# Mutational analysis of a nanobody against peptide deformylase

The target is peptide deformylase from Mycoplasmatota: MLLMKDIIQDGHPTLRLRAKEVDLPLSEENLNTLREMMNYIENSQNDDLVEEYDLRPSVGLAAPQINLSLKMFCMKTLDENFETMHQYAVVNPKIVSYSEAQTYLPGGEGCLSVDEDTTGIVLRSKWIRVKAHFVDLKTGFIEFKEMKIKGYPAIVFQHEYDHLLGVMFTDKIEESKPDVNAIEFKIYEDELDEE

The starting nanobody, numbered sequentially rather than by an antibody scheme, is: QVKLQESGGGLVQPGGSLRLSCASSVPSDLILYSGWYRQAPGKQRELVAGINFRGITNYADSVKGRFTISRDDAKNTVFLQMNSLTTEDTAVYYCNAFVLLDMVPRDYWGQGTQVTVSS

Co-folded model of the target and the binder:
């Protein structure tokens, strides 16, 4: 079970390497690593486990952040409307197209490998097209495919993708507000206990 | 971790006023939405008032014109001014914040503060 102690912090040299391609077919070891990474993300979204194990909540985790210089990462989040689940175990990704249109998260970005509070925003492409091997973690089935990702999930994908290139969000902080719209999350007016 | 701390509850007579405060352990620029909810004994928790990061507010019909939500971003604090209180306003009041921390949007809740309106 991955814990916060297993997450390396900014300043660690592995975070600045260009990660290696993952050998295919995917080894059992690397498949199990992806399962452990996704398990951290899922545990970090469970309030009881966050409290019990002192986890930081997360929607993404890249292999370099656990001191493995490999081109793989996991993410799991609903989109900004809380309608579509984006859950990916990603191997050897390539973003093949970036929109000219940009967006950002209104509170800026953060990650498990940066403990300091940061200020400022990070501009990301509003949508991306990616080619990657996507892994079904239950079965181990791997499918090479292209997909278009937009909005908040696209920001998460770009953030995790950057880790594979040795790039941290802190490299991309903008102090001045650009003339683009931030991601807008759906605002809840009523309690969710009726669901 | 995000921590929300309510204060300002207490005992007040009908027609009186109280001001609730909710202090946040995170800067207000990480808070996308703040709200006050209340729960009376034997009833479901209900929204009282909310305010988003742009300052747009919403109110339950039962409190419109009597309650005002506001925020002080420099103090990371959200307030609920409650005027013309009635016994129907007796409840535990909970602070809520929808916080985007580490790119993760989550609701956080305070422990609650008791408001009792009685003569």

All structures and binding effects described here are computed, not measured.

## CDR3 and the surface around target His159

The first candidate combines D29E and L30Q in CDR1 with F98L and M103F in CDR3. Asp29 grazes target Pro106 and Gly107, Leu30 rests on target Gly107, and Phe98 meets target Phe82. Met103 lies among target Leu105, Glu109, Ile155, Val156 and His159, with a backbone hydrogen bond to target Tyr152. Compared with the parent sequence, the candidate is predicted to reduce affinity. Phe103 keeps the methionine's partners and adds target Gly110, and Leu98 adds target Phe185. However, Gln30 loses its contact, and the binder shifts, drawing Leu100 away from target Pro106 and Phe185. The rigid ring at 103 may force this movement, but its effect is not isolated.

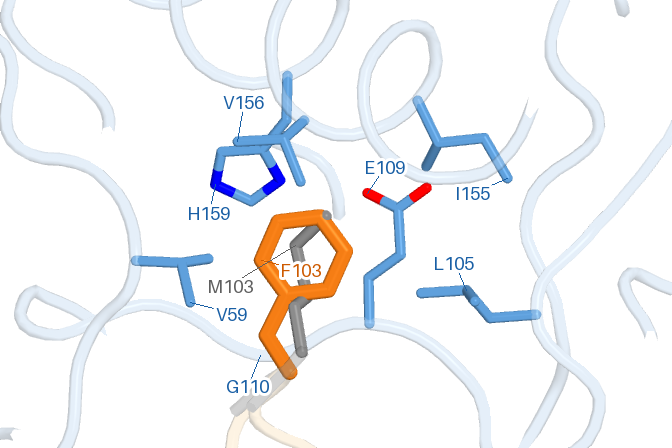
M103F near target Leu105, Glu109 and His159, with the old side chain in gray, the new one in orange and target residues in blue. Dashes in these pictures mark polar contacts in a single prediction; the description keeps to bonds found in a majority of the models.

Y33R, F98V and M103I replace the residues that contact target Ile187, Phe82 and the pocket around His159, respectively. For this binder, the combination is predicted to hinder binding severely. No reliable complex emerges, so new contacts cannot be assigned. Losing two aromatic rings could contribute, as could placing a β-branched residue where flexible methionine fits.

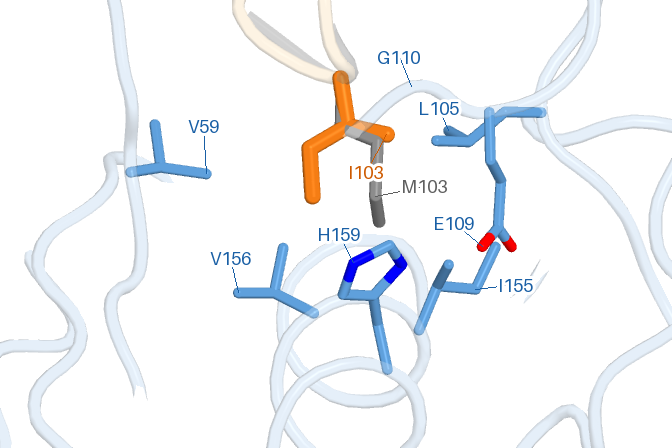
M103I near target Leu105, Ile155, Val156 and His159.

M103T alters only the methionine in that pocket. The predicted result is a large loss of binding relative to the parent sequence. The binder again has no dependable placement, and here one mutation is responsible. Threonine is short, branched and polar, and probably cannot reach the nonpolar surfaces of target Ile155 and Val156.

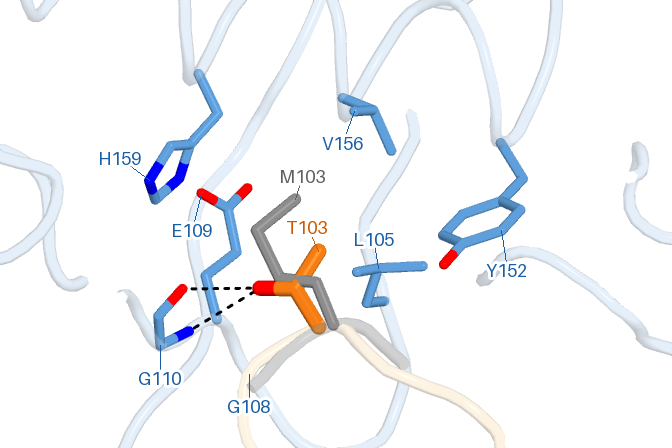
M103T near target Glu109, Tyr152, Val156 and His159.

L100P changes a CDR3 leucine that lies against target Leu105, Pro106 and Phe185. Against the parent sequence, it is predicted to leave binding about unchanged. The binder repositions and Pro100 retains only target Phe185, suggesting that the leucine's other contacts are dispensable. The starting design remains the parent sequence.

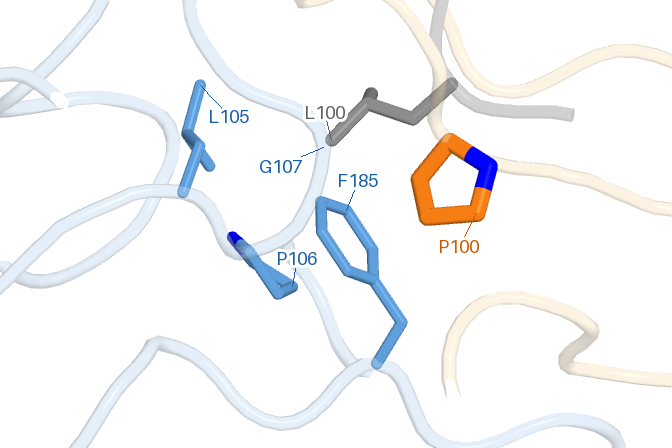
L100P near target Leu105, Pro106 and Phe185.

## The flanks at target Arg56 and Phe185

The next candidate carries L32M, R54A and D102W. Leu32 contacts target Phe185, and Arg54 in CDR2 forms a salt bridge with target Glu184. Asp102 pairs with target Arg56 and touches target Gly110. Together, the mutations are predicted to roughly preserve affinity. In a shifted complex, Met32 moves to target Pro106 and Ala54 makes no lasting contact. Trp102 lies against target Arg56, Pro57 and Glu116, and hydrogen bonds to the backbone of the last. Its broad ring may compensate for the lost salt bridges.

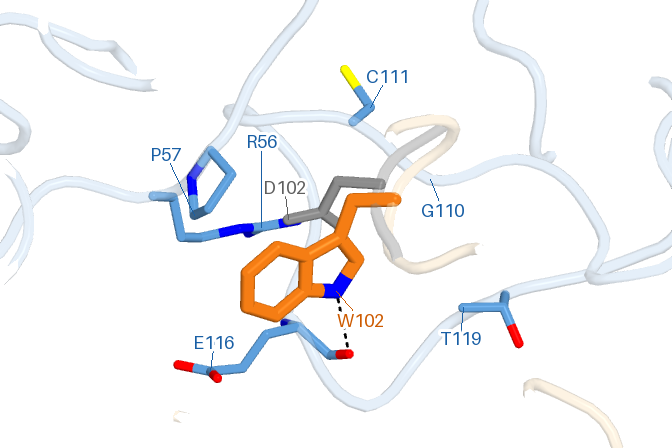
D102W near target Arg56, Pro57 and Glu116.

D29T, R54V, D102N and P105E alter the marginal contact at 29, the same two salt bridges, and a CDR3 proline set against target Tyr152 and Phe185. This set is expected to hinder binding greatly, and it yields no credible complex. Because the preceding candidate tolerates the loss of both salt bridges, suspicion falls on Glu105, which would bring a charge against aromatic rings. The mutations are not tested separately.

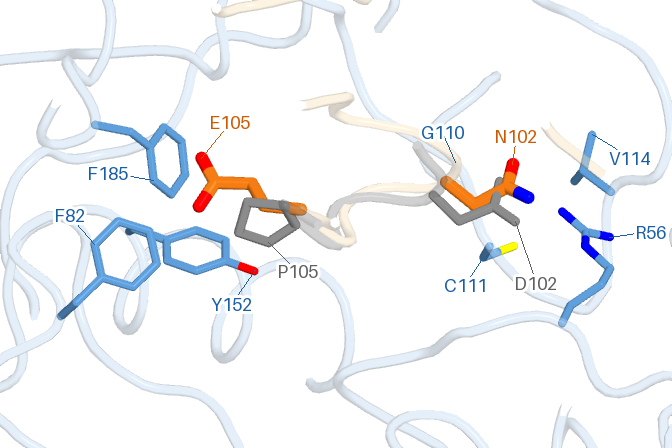
P105E and D102N, laid onto the parent's pose, near target Arg56, Tyr152 and Phe185.

L32S, Y33K and D102Y replace the contacts with target Phe185, Ile187 and the Arg56–Gly110 site, respectively. The predicted outcome for binding is a loss relative to the parent sequence. The binder moves, and Ser32 only brushes target Phe185. Lys33 reaches target Tyr188 and the backbone of target Lys186, while Tyr102 meets target Arg56 and hydrogen bonds to the backbone of target Glu116. Since Tyr102 behaves much like the tolerated tryptophan, weaker hydrophobic contact from CDR1 is the likelier cause.

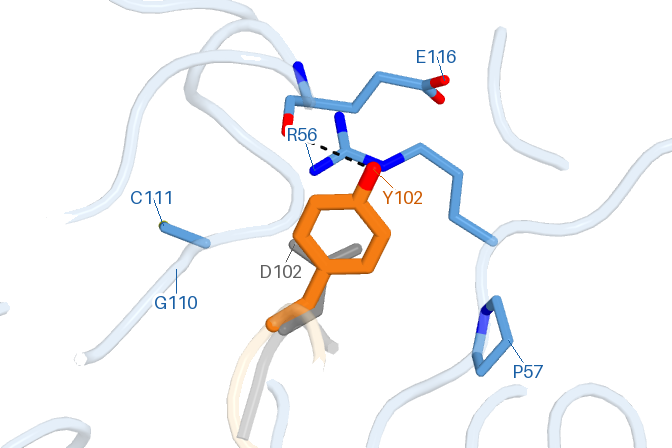
D102Y near target Arg56 and Glu116.

F98Y adds a hydroxyl to the ring that meets target Phe82. It is predicted to leave the nanobody an essentially unchanged binder. Tyr98 keeps that contact and adds target Ile187, while binder Pro105 loses target Tyr152. Either ring appears acceptable here, and the parent sequence is retained.

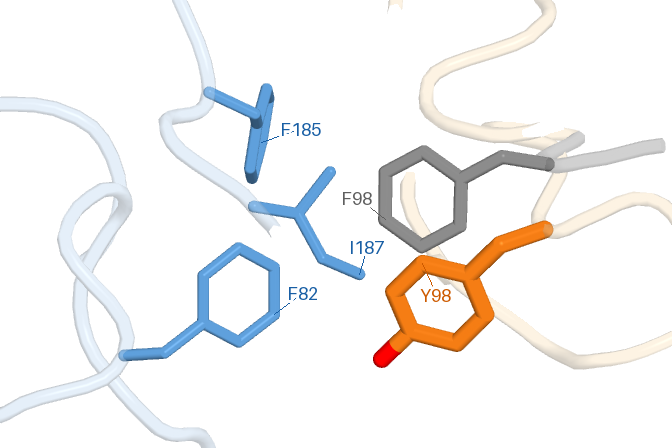
F98Y near target Phe82, Phe185 and Ile187.

## CDR1 and CDR3 along the target's loops

D29N removes the charge from a residue that only skims target Pro106 and Gly107. Compared with the parent sequence, it is predicted to enhance affinity. The binder settles differently, but Asn29 remains just as peripheral, so its contacts do not explain the gain. Removing a negative charge may help against an acidic target. This candidate becomes the parent sequence.

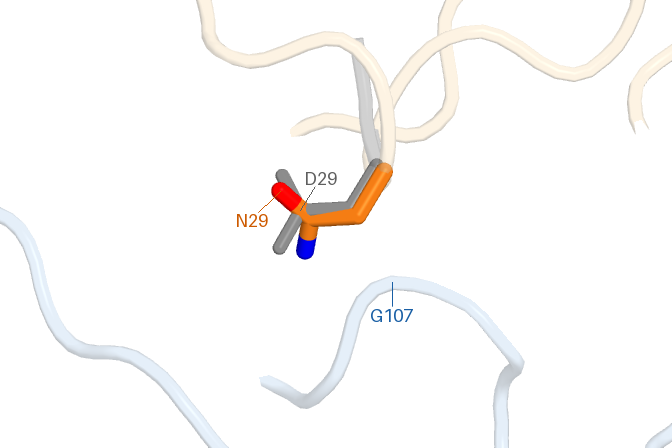
D29N beside target Gly107.

F98I, L100Y and M103Q change the CDR3 residues that contact target Phe82, the Leu105–Pro106–Phe185 patch and the His159 pocket, respectively. They are predicted to hinder binding sharply, and no trustworthy complex is obtained. Glutamine approaches methionine in length, but its polar amide probably suits the pocket's nonpolar walls poorly. The other two mutations may share the responsibility.

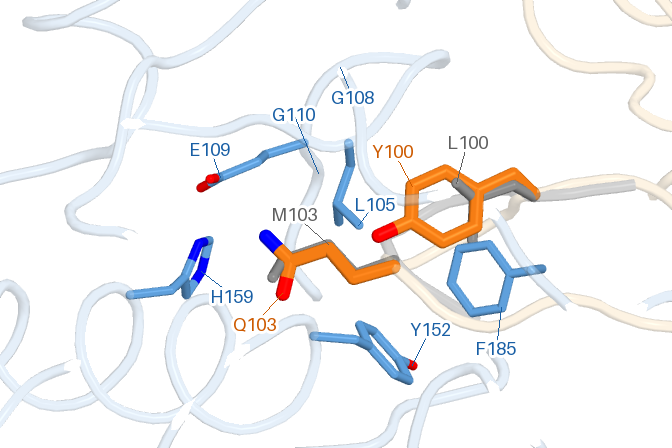
M103Q and L100Y, laid onto the parent's pose, near target Leu105, His159 and Phe185.

L32M, V104R and R106N follow. Leu32 now touches target Pro106 and Phe185, Val104 sits on target Pro57, Ser58 and Val59, and Arg106 contacts target Pro57 and forms a salt bridge with target Asp47. The modelled result is weaker binding than the parent sequence. Arg104 keeps target Val59 but extends to hydrogen bond with the backbone of target Gln45. Asn106 scarcely reaches target Asp47, Met32 retains only target Pro106, and the displaced binder loses the contact between its Asp102 and target Gly110. Excess length at 104 and the missing salt bridge are both plausible causes.

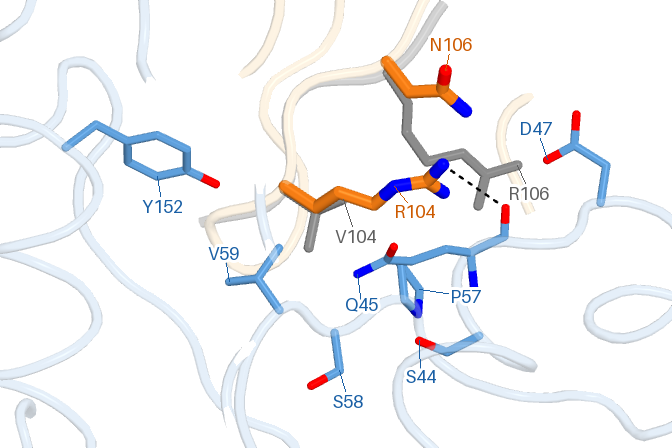
V104R and R106N near target Gln45, Asp47, Pro57 and Val59.

Y108H changes a CDR3 tyrosine with no persistent target contact. Binding is predicted to stay about level with the parent sequence. His108 also stays clear of the target, which probably accounts for the neutral result, and the mutation is not kept.

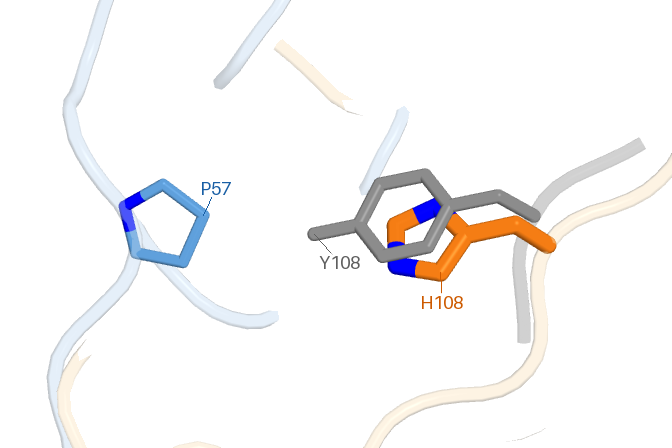
Y108H with target Pro57.

L30R, L100V, D102N and P105V are introduced together. Leu30 rests on target Gly107, and Leu100 on target Leu105, Pro106 and Phe185. Asp102 engages target Arg56 and Gly110, and Pro105 meets target Tyr152 and Phe185. The candidate is predicted to enhance affinity over the parent sequence. In the adjusted complex, Arg30 forms a salt bridge with target Asp117 and hydrogen bonds to the backbones of target Gly107 and Thr118. Asn102 hydrogen bonds to target Arg56 and the backbone of target Pro57. Val100 keeps only target Leu105, Val105 keeps both aromatic partners, and binder Arg106 leaves target Pro57. The Arg30 network is an attractive but unisolated explanation. Asn102 is evidently tolerated here, which adds to the earlier suspicion of Glu105. All four mutations are carried forward.

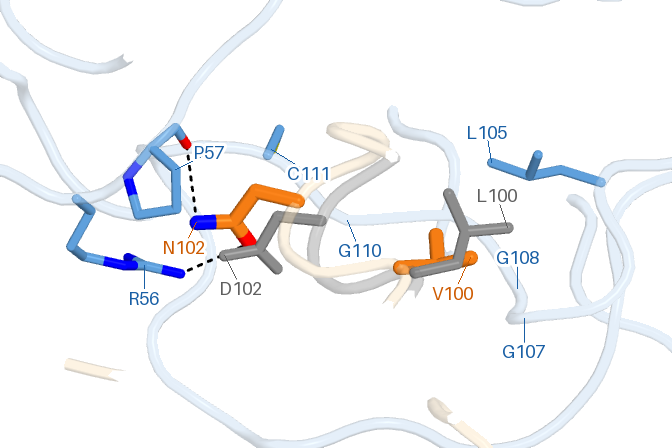
D102N and L100V near target Arg56, Pro57 and Leu105.

## CDR2 and the CDR3 tip

N58T, N102Y and V104N alter a CDR2 contact with target Leu192, the hydrogen bonds to target Arg56 and Pro57, and the contact with target Pro57, Ser58 and Val59, respectively. For this binder, the set is predicted to help binding. Tyr102 keeps a hydrogen bond to target Arg56 and spreads across target Arg56, Pro57, Gly110, Cys111 and Leu112. Asn104 retains the valine's partners, whereas Thr58 disengages and binder Leu47 loses target Glu191. The tyrosine's wider footprint may drive the gain, although its earlier appearance in a weaker candidate suggests that context matters. This candidate becomes the parent sequence.

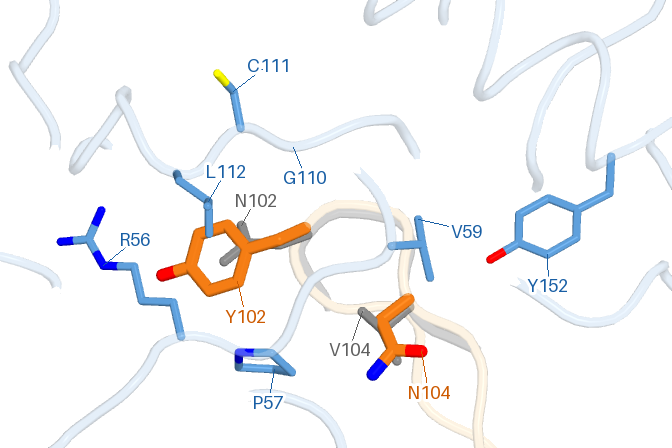
N102Y and V104N near target Arg56, Pro57, Val59, Cys111 and Leu112.

N52P changes a CDR2 asparagine that touches target Ile187 in the starting design but has no stable contact in the current parent sequence. The predicted result is approximate parity in binding. Pro52 also makes no contact, and neighboring Phe53 loses target Pro106, apparently at little cost. The mutation is not kept.

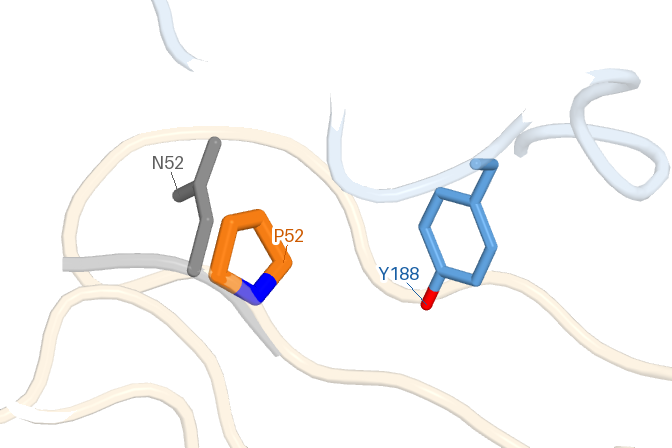
N52P with target Tyr188.

## The resulting interface

The best design carries D29N, L30R, N58T, L100V, D102Y, V104N and P105V. It is predicted to bind far better than the starting design, with a confidently modelled interface.

Its sequence is: QVKLQESGGGLVQPGGSLRLSCASSVPSNRILYSGWYRQAPGKQRELVAGINFRGITTYADSVKGRFTISRDDAKNTVFLQMNSLTTEDTAVYYCNAFVVLYMNVRDYWGQGTQVTVSS

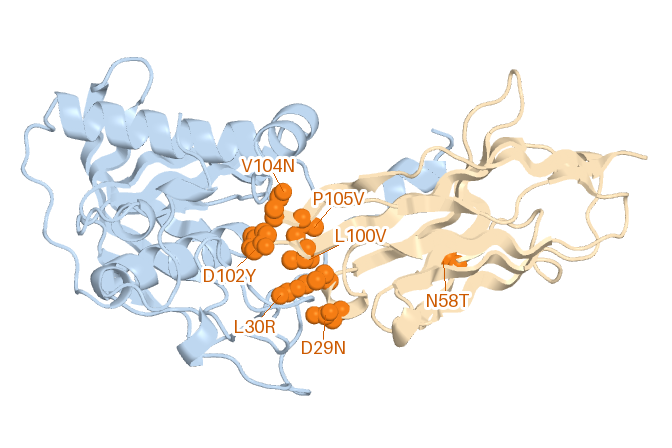
The final complex, with the target in pale blue, the binder in pale orange and side chains that differ from the start as orange spheres.

The predictions favor a CDR3 anchored by Met103, whose long, flexible, nonpolar side chain fits among target Leu105, Ile155, Val156 and His159. Around it, they favor tyrosine at binder position 102 against target Arg56 and Gly110–Leu112, a compact residue at 104, a small nonpolar residue at 105 against target Tyr152 and Phe185, and an aromatic ring at 98. Binder Arg30 and Arg106 complement target Asp117 and Asp47, while Leu32 and Tyr33 cover target Phe185 and Ile187. Neutral asparagine is preferred to aspartate at 29, and positions 52 and 108 tolerate the changes tried.

The clearest mutation to avoid is M103T, and every candidate that replaces this methionine is predicted to bind less well. Glutamate at 105, arginine at 104, loss of Arg106, and polar or charged replacements at 32 and 33 also appear unfavorable, although that evidence comes only from combined mutations.